# Fitting a Minibinder to a Bacterial Nucleotidyl Transferase Domain

The surface covered by the binder centred on a short helix, where exposed leucines and a phenylalanine lay beside a flat, glycine-rich stretch. Glutamates bordered one end of this patch, and a threonine-bearing loop the other. It belonged to a bacterial polymerase nucleotidyl transferase domain-containing protein.

Target sequence: MRPSIPFEQRRDDIRVIARRFRVANPRVFGSVLHGEDTDGSDLDLLVDPLPGTTLFDLGGLQGELEELLGVPVDVRTPGGLPPKFRAAVLAEAKPV

Starting binder, 63 residues: MTPEEVIEMMDELLKTDPDVSLSIKAAKEYYKVIDKVTDEKIKKELKEKFEKLSEKVKEKIQQ

Structure prediction before any mutation:
Amino acid sequence: MRPSIPFEQRRDDIRVIARRFRVANPRVFGSVLHGEDTDGSDLDLLVDPLPGTTLFDLGGLQGELEELLGVPVDVRTPGGLPPKFRAAVLAEAKPV
Amino acid sequence: MTPEEVIEMMDELLKTDPDVSLSIKAAKEYYKVIDKVTDEKIKKELKEKFEKLSEKVKEKIQQ
């Protein structure tokens, strides 16, 4: 299944779940953003950690979203993006 | 693979000081195991162990 399909159906649920896991500003980037996603593509999601956000929060977020959407999800933070691509991803990413 | 075996693999991975992306994947696997545990003491012990093993990486998240 293309990730863009469940992403569009579940935008509100993604926002609610992100808030539960102590992150802000969930944004989409990569192939889903550009309409280039195929079967087996990841949903690439960029989030801002809040004060006190743990790896466990981010891992839980990724796992809950994969379960909800039925597709692979790749949760990223700005600090976790490769430095070479960070500015471009931050500029292009669009709010969920 | 048993939940105990998954945790052992993630513990060994975390000891290698993985990057943030791989650390989030390890955290996801821990979360999935903990979510199925009913004993609150065991949940707390697993969460505390994860936090200890991932101590270096969590500094990178706040940057």

At the outset, the binder's second helix lay across target Leu55, Phe56 and Leu58 and reached Glu64 and Glu66. Its third helix met the same hydrophobic patch and the adjoining loop. All structures and binding outcomes here were predicted, and none was tested by experiment. Each round mutated the best binder so far, called the reference, and was judged against it.

## Round 1: p.Lys28Arg

The mutation p.Lys28Arg, in the second helix, gave a large predicted loss. Lysine had lain along target Gly59, Gln62 and Gly63 and formed a salt bridge with Glu66. Arginine kept these contacts, although binder Tyr31 stopped packing against target Glu64. Charge alone seemed insufficient, perhaps because the broader guanidinium group fitted less well.

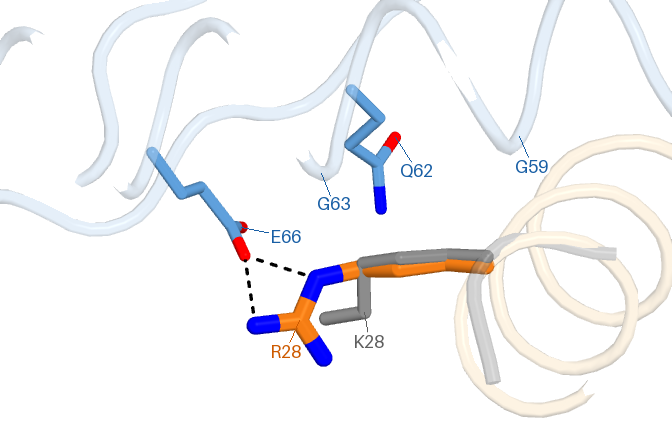
Binder p.Lys28Arg beside target Gly59, Gln62, Gly63 and Glu66, with the old side chain gray, the new one orange and target residues blue. Only one of the repeated predictions is pictured each time, with dashes for its possible hydrogen bonds; the text counts only contacts that most of the models share.

## Round 2: p.Ile24Met and p.Ile61Met

With p.Ile24Met and p.Ile61Met together, the design was far less likely to bind, by the model. Binder Ile24 had touched target Leu58 and Gln62, while binder Ile61 had met target Pro49, Leu55 and Leu58. The variant could not be placed reliably. Flexible methionines may have replaced the stiffer isoleucines poorly, but their effects could not be separated.

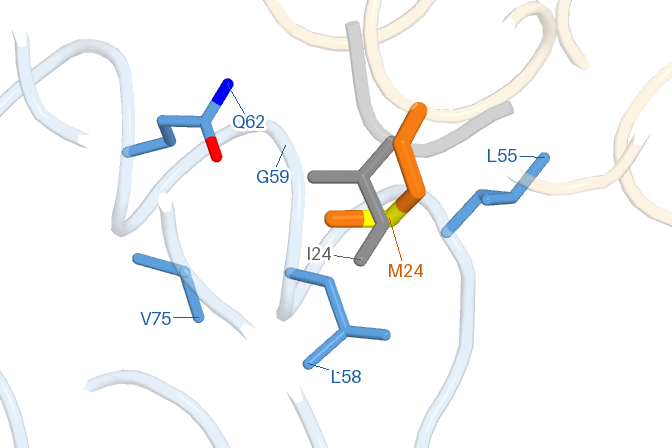
Binder p.Ile24Met with target Leu55, Leu58, Gln62 and Val75.

## Round 3: p.Tyr30Ala and p.Lys58Asn

Pairing p.Tyr30Ala with p.Lys58Asn produced a predicted gain, and both entered the reference. Binder position 30 only grazed target Phe56, before and after. In the third helix, Lys58 had hardly reached target Leu55, whereas asparagine hydrogen-bonded to its backbone and rested against target Thr54. The short amide offered a plausible explanation, though removing the tyrosine may also have helped.

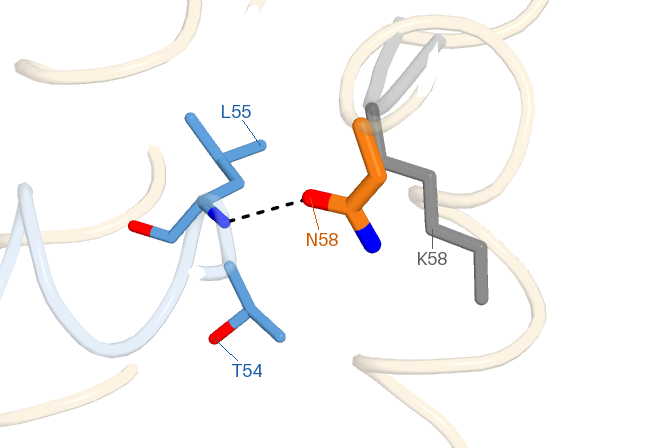
Binder p.Lys58Asn with target Thr54 and Leu55.

## Round 4: p.Ser23Pro

Predicted affinity fell sharply with p.Ser23Pro. Both residues touched target Leu55, but binder Ser21 lost target Arg76, and binder Glu51 lost its hydrogen bond to target Thr54. Proline lacks a backbone amide hydrogen and may have distorted the second helix.

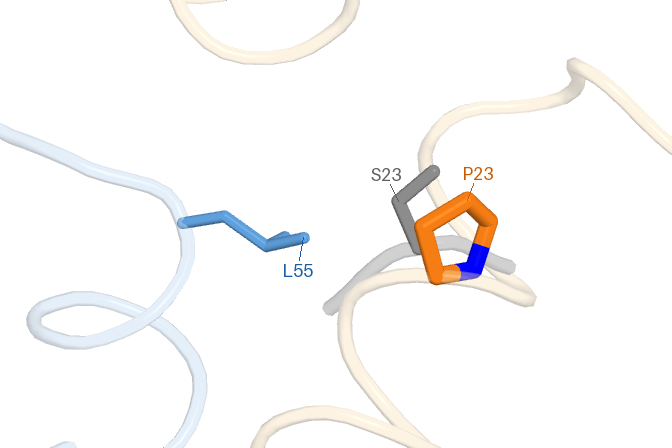
Binder p.Ser23Pro beside target Leu55.

## Round 5: p.Ile24Lys

The p.Ile24Lys variant was predicted to bind much more weakly. Lysine kept target Leu55 and Leu58, gave up Gln62, and formed a salt bridge with Asp74 and a hydrogen bond to the Val75 backbone. It also brought positive charge close to target Arg76, while binder Val20 lost target Gly80. Repulsion and lost packing probably outweighed the new polar bonds.

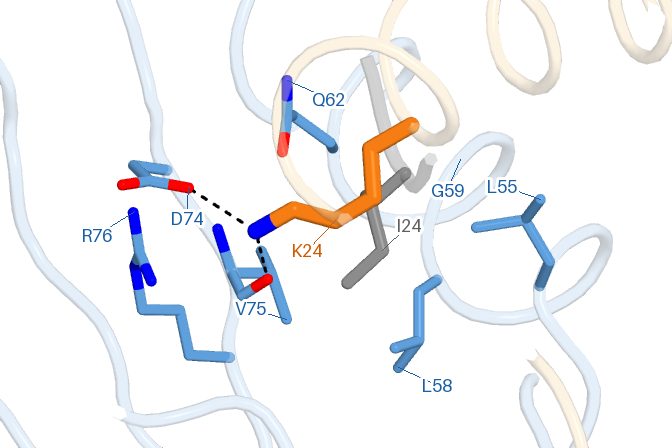
Binder p.Ile24Lys among target Leu58, Gln62, Asp74, Val75 and Arg76.

## Round 6: p.Ser54Val

In the third helix, p.Ser54Val caused a large predicted loss. Serine had sat against target Leu55, and with valine no dependable arrangement of the complex emerged. A hydrophobic neighbour might seem to invite valine, but there may have been too little room for its branched side chain.

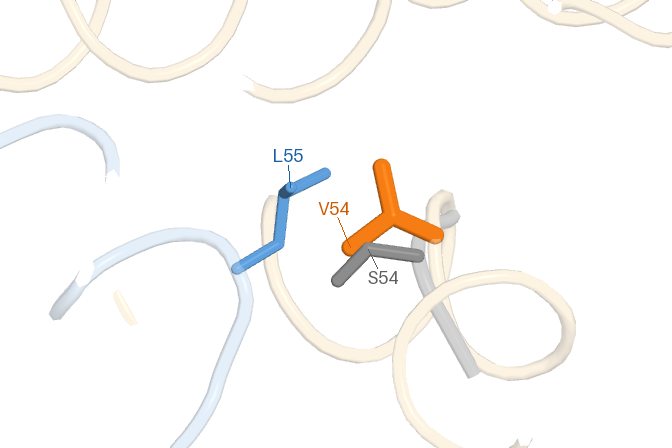
Binder p.Ser54Val next to target Leu55.

## Round 7: p.Ile61Thr

After p.Ile61Thr, predicted affinity dropped steeply. Isoleucine had spanned target Pro49, Leu55 and Leu58, but threonine reached only Leu58. Binder Ile24 also lost target Leu55. The smaller, more polar residue apparently left this hydrophobic patch poorly covered.

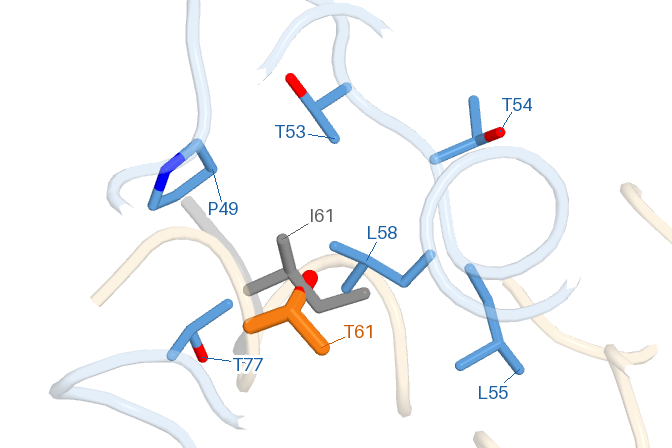
Binder p.Ile61Thr with target Pro49, Leu55, Leu58 and Thr77.

## Round 8: p.Ala30Trp

By the model, p.Ala30Trp made the design less likely to bind. Tryptophan settled against target Phe56, which alanine had scarcely reached, but binder Ile34 and Lys47 both lost that ring. The bulky indole seemed to buy its contact at the expense of existing ones.

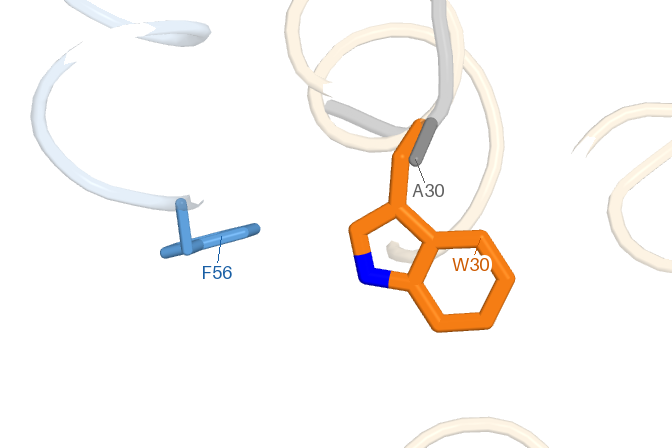
Binder p.Ala30Trp beside target Phe56.

## Round 9: p.Lys28Tyr

A large predicted loss followed p.Lys28Tyr. Tyrosine still covered target Gly59 and Gly63, but it left Gln62 and replaced the salt bridge to Glu66 with a hydrogen bond. Taken with the arginine result, this suggested that the site favored both a positive charge and a slender side chain.

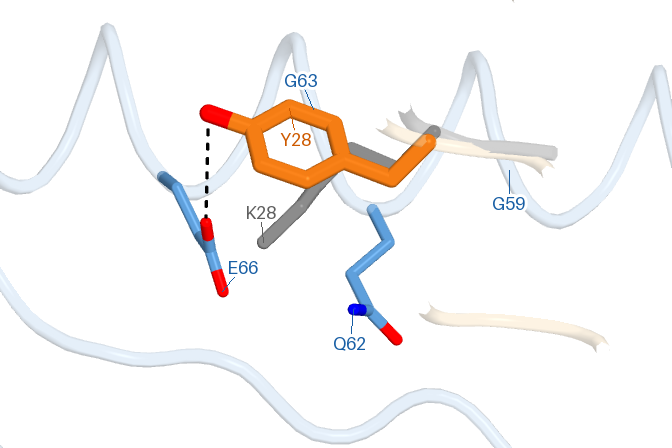
Binder p.Lys28Tyr with target Gly59, Gln62, Gly63 and Glu66.

## Round 10: p.Ala27Lys and p.Ser54Thr

The combination of p.Ala27Lys and p.Ser54Thr was predicted to bind far more weakly. Both positions switched from target Leu55 to Phe56, and binder Lys28 lost its packing along the target helix. A new salt bridge from binder Asp19 to target Arg76 did not compensate. Added bulk at either position may have pushed the binder out of register.

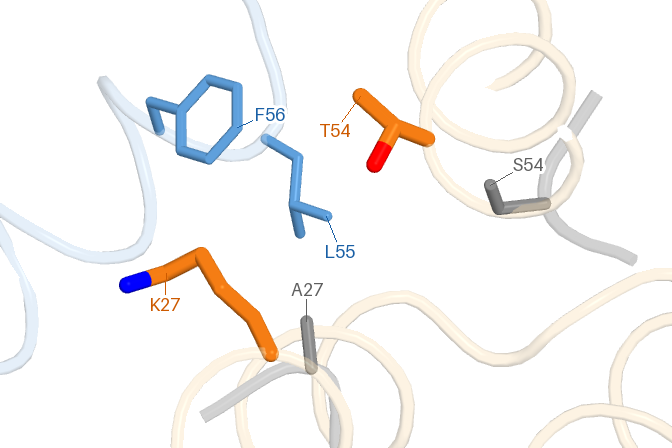
Binder p.Ala27Lys and p.Ser54Thr near target Leu55 and Phe56, with the old binder superimposed on the new pose.

## Round 11: p.Lys47Ser and p.Phe50Tyr

Introducing p.Lys47Ser with p.Phe50Tyr lowered predicted affinity greatly. Lysine had leaned on target Phe56, which the short serine only brushed. Tyrosine retained the phenylalanine's contacts with target Leu55 and Phe56. The cost could have come from losing lysine's hydrocarbon stem, from placing a hydroxyl in nonpolar surroundings, or from both.

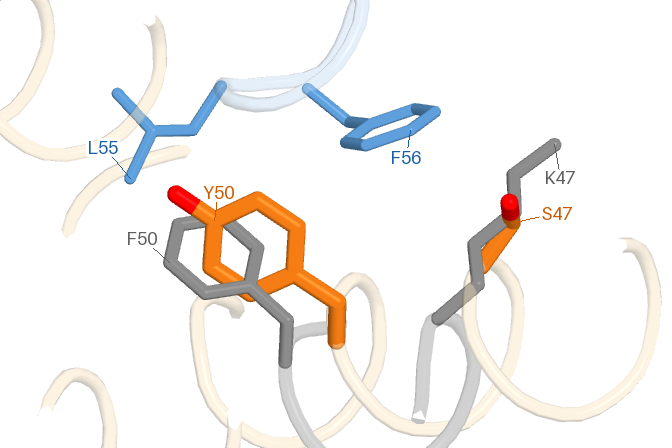
Binder p.Lys47Ser and p.Phe50Tyr with target Leu55 and Phe56.

## Round 12: p.Ala30Ile

The mutation p.Ala30Ile brought a predicted loss. Alanine had been marginally in contact with target Phe56, and isoleucine found no consistent partner, so contacts explained little. Alanine's stronger preference for helices may have mattered, here and in the comparison with tryptophan.

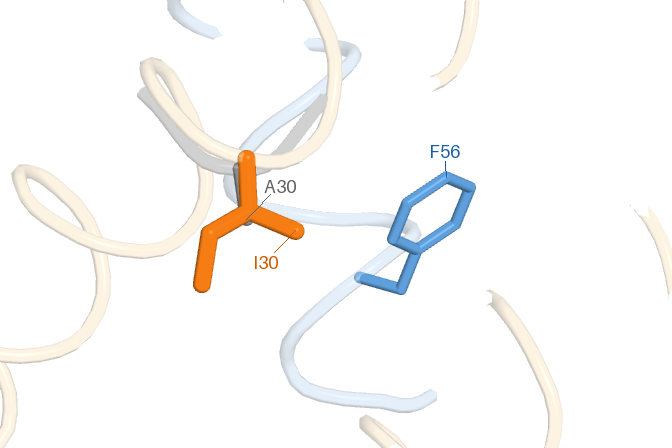
Binder p.Ala30Ile and target Phe56.

## Round 13: p.Tyr31His

Predicted affinity rose with p.Tyr31His, which was carried forward in the reference. Tyrosine had touched target Phe21, Phe56, Gly60 and Glu64, hydrogen-bonding to the last. Histidine kept only Phe56 and Gly60. The smaller ring may have sat more comfortably on the flat helix, although the contacts alone did not account for the gain.

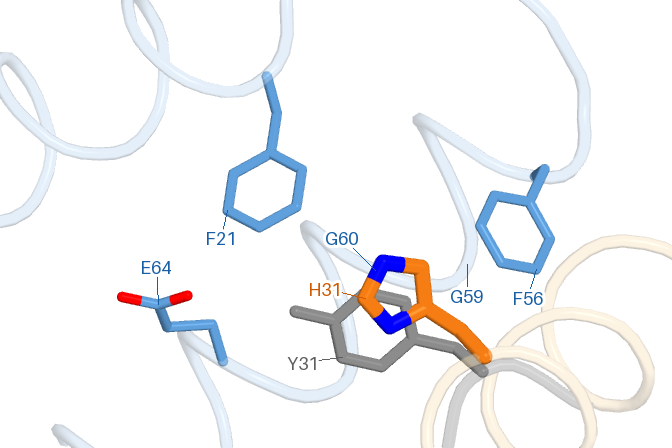
Binder p.Tyr31His among target Phe21, Phe56, Gly60 and Glu64.

## Round 14: p.Ala27Ile and p.Phe50Ile

Together, p.Ala27Ile and p.Phe50Ile made binding much less likely, by the model. Binder position 27 extended its reach from target Leu55 to include Phe56 and Gly59, while position 50 lost Leu55. Binder His31 gained hydrogen bonds to the target backbone, but binder Ile34 and Lys47 left target Phe56. Redistributing bulk between the helices probably spoiled their fit around the hydrophobic patch.

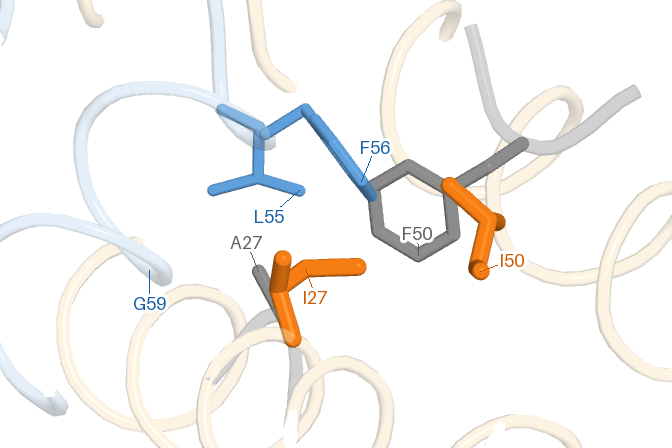
Binder p.Ala27Ile and p.Phe50Ile with target Leu55, Phe56 and Gly59.

## Round 15: p.Ile24Leu

The design carrying p.Ile24Leu was predicted to bind more weakly. Leucine preserved contact with target Leu55 and Leu58 but, like lysine, lost target Gln62. Binder Ile61 gave up target Pro49 and gained a backbone hydrogen bond to target Thr77. Since leucine and isoleucine are isomers, shape was the likely cause.

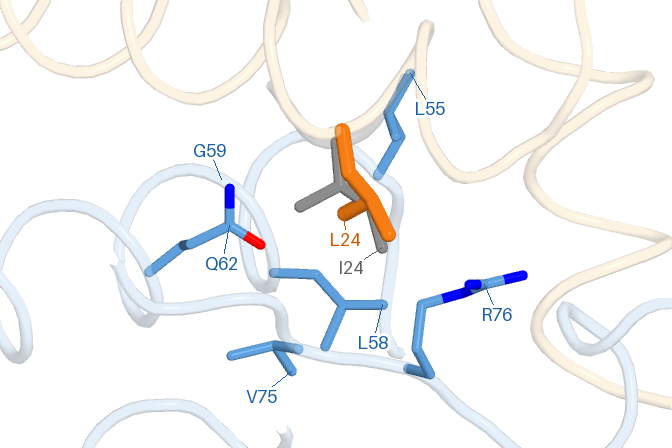
Binder p.Ile24Leu with target Leu55, Leu58, Gln62 and Val75.

## Round 16: p.Lys25Glu

The charge reversal p.Lys25Glu led to a predicted loss. Glutamate hydrogen-bonded to target Gln62, which lysine had only skimmed. However, binder Ile34 and Lys47 parted from target Phe56, and binder Glu51 from target Thr54. A polar bond at the rim was apparently worth less than that packing.

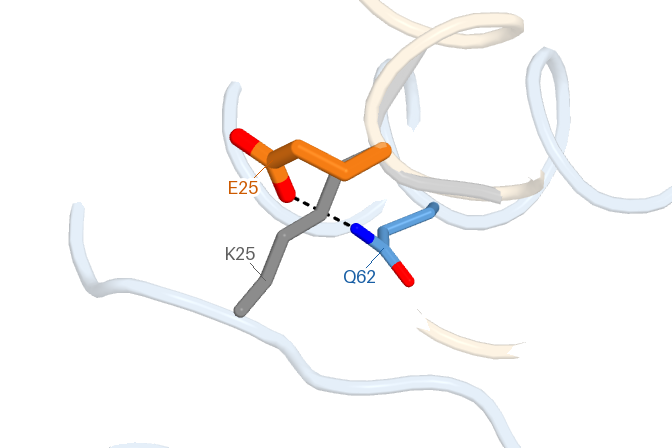
Binder p.Lys25Glu beside target Gln62.

## Round 17: p.Ile24Thr

With p.Ile24Thr, the design was predicted to bind more tightly and became the reference. Threonine released target Leu55 but held Leu58 and Gln62. Like isoleucine, it branches at the beta carbon, a shape that may have preserved the glutamine contact lost by leucine and lysine. Binder Ile61 gained a backbone hydrogen bond to target Thr77, and binder Gln62 met target Pro49, but both changes had also accompanied leucine and could not alone explain the gain.

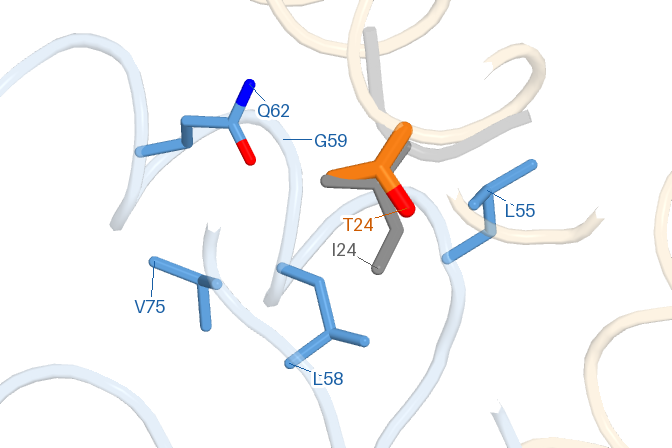
Binder p.Ile24Thr with target Leu55, Leu58, Gln62 and Val75.

## Round 18: p.Gln62His

Near the binder's C terminus, p.Gln62His lowered predicted affinity. Glutamine had rested on target Pro49 and hydrogen-bonded to the backbones of Leu50 and Thr53. Histidine lost the Leu50 bond, and binder His31 and Ile34 stopped packing against target Phe56. The rigid ring probably matched the loop less well than the flexible amide.

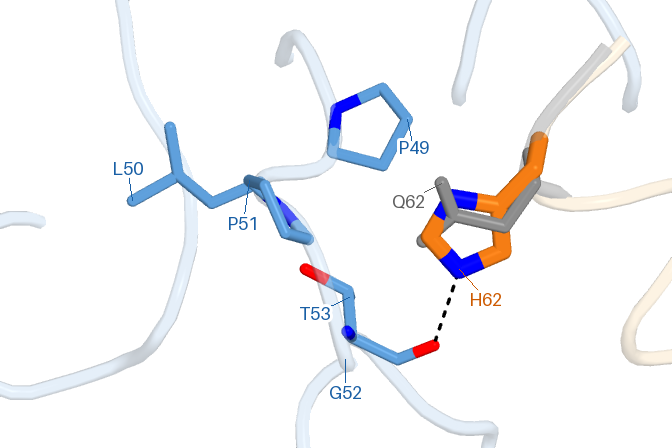
Binder p.Gln62His beside target Pro49, Leu50 and Thr53.

## The resulting design

The best design came from round 17 and carried p.Ile24Thr, p.Tyr30Ala, p.Tyr31His and p.Lys58Asn. It showed a large predicted gain over the start, with a confidently modelled interface.

Final sequence: MTPEEVIEMMDELLKTDPDVSLSTKAAKEAHKVIDKVTDEKIKKELKEKFEKLSEKVNEKIQQ

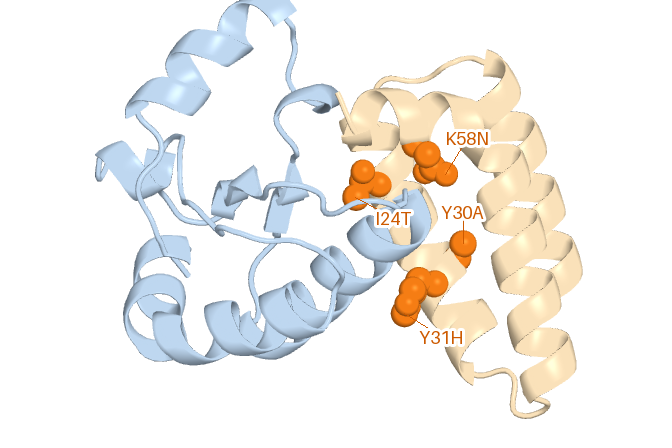
The final complex, with the target pale blue, the binder pale orange and side chains that differed from the start as orange spheres.

## What the predictions favored

The predictions favored a close fit around target Leu55 and Phe56. Small binder residues, Ser23, Ala27 and Ser54, lay against the leucine, while His31, Ile34 and Lys47 surrounded the phenylalanine and Phe50 spanned both. Binder position 61 did best with hydrophobic isoleucine, position 24 with small, beta-branched threonine, position 31 with a compact ring, and position 30 with alanine.

Around this centre, the preferred polar groups were binder Lys28, paired with target Glu66, and the amides of binder Asn58 and Gln62, bonded to the target backbone. The predictions argued against proline within the second helix, added bulk facing target Leu55, positive charge near target Arg76, and new contacts that came at the cost of packing around target Phe56.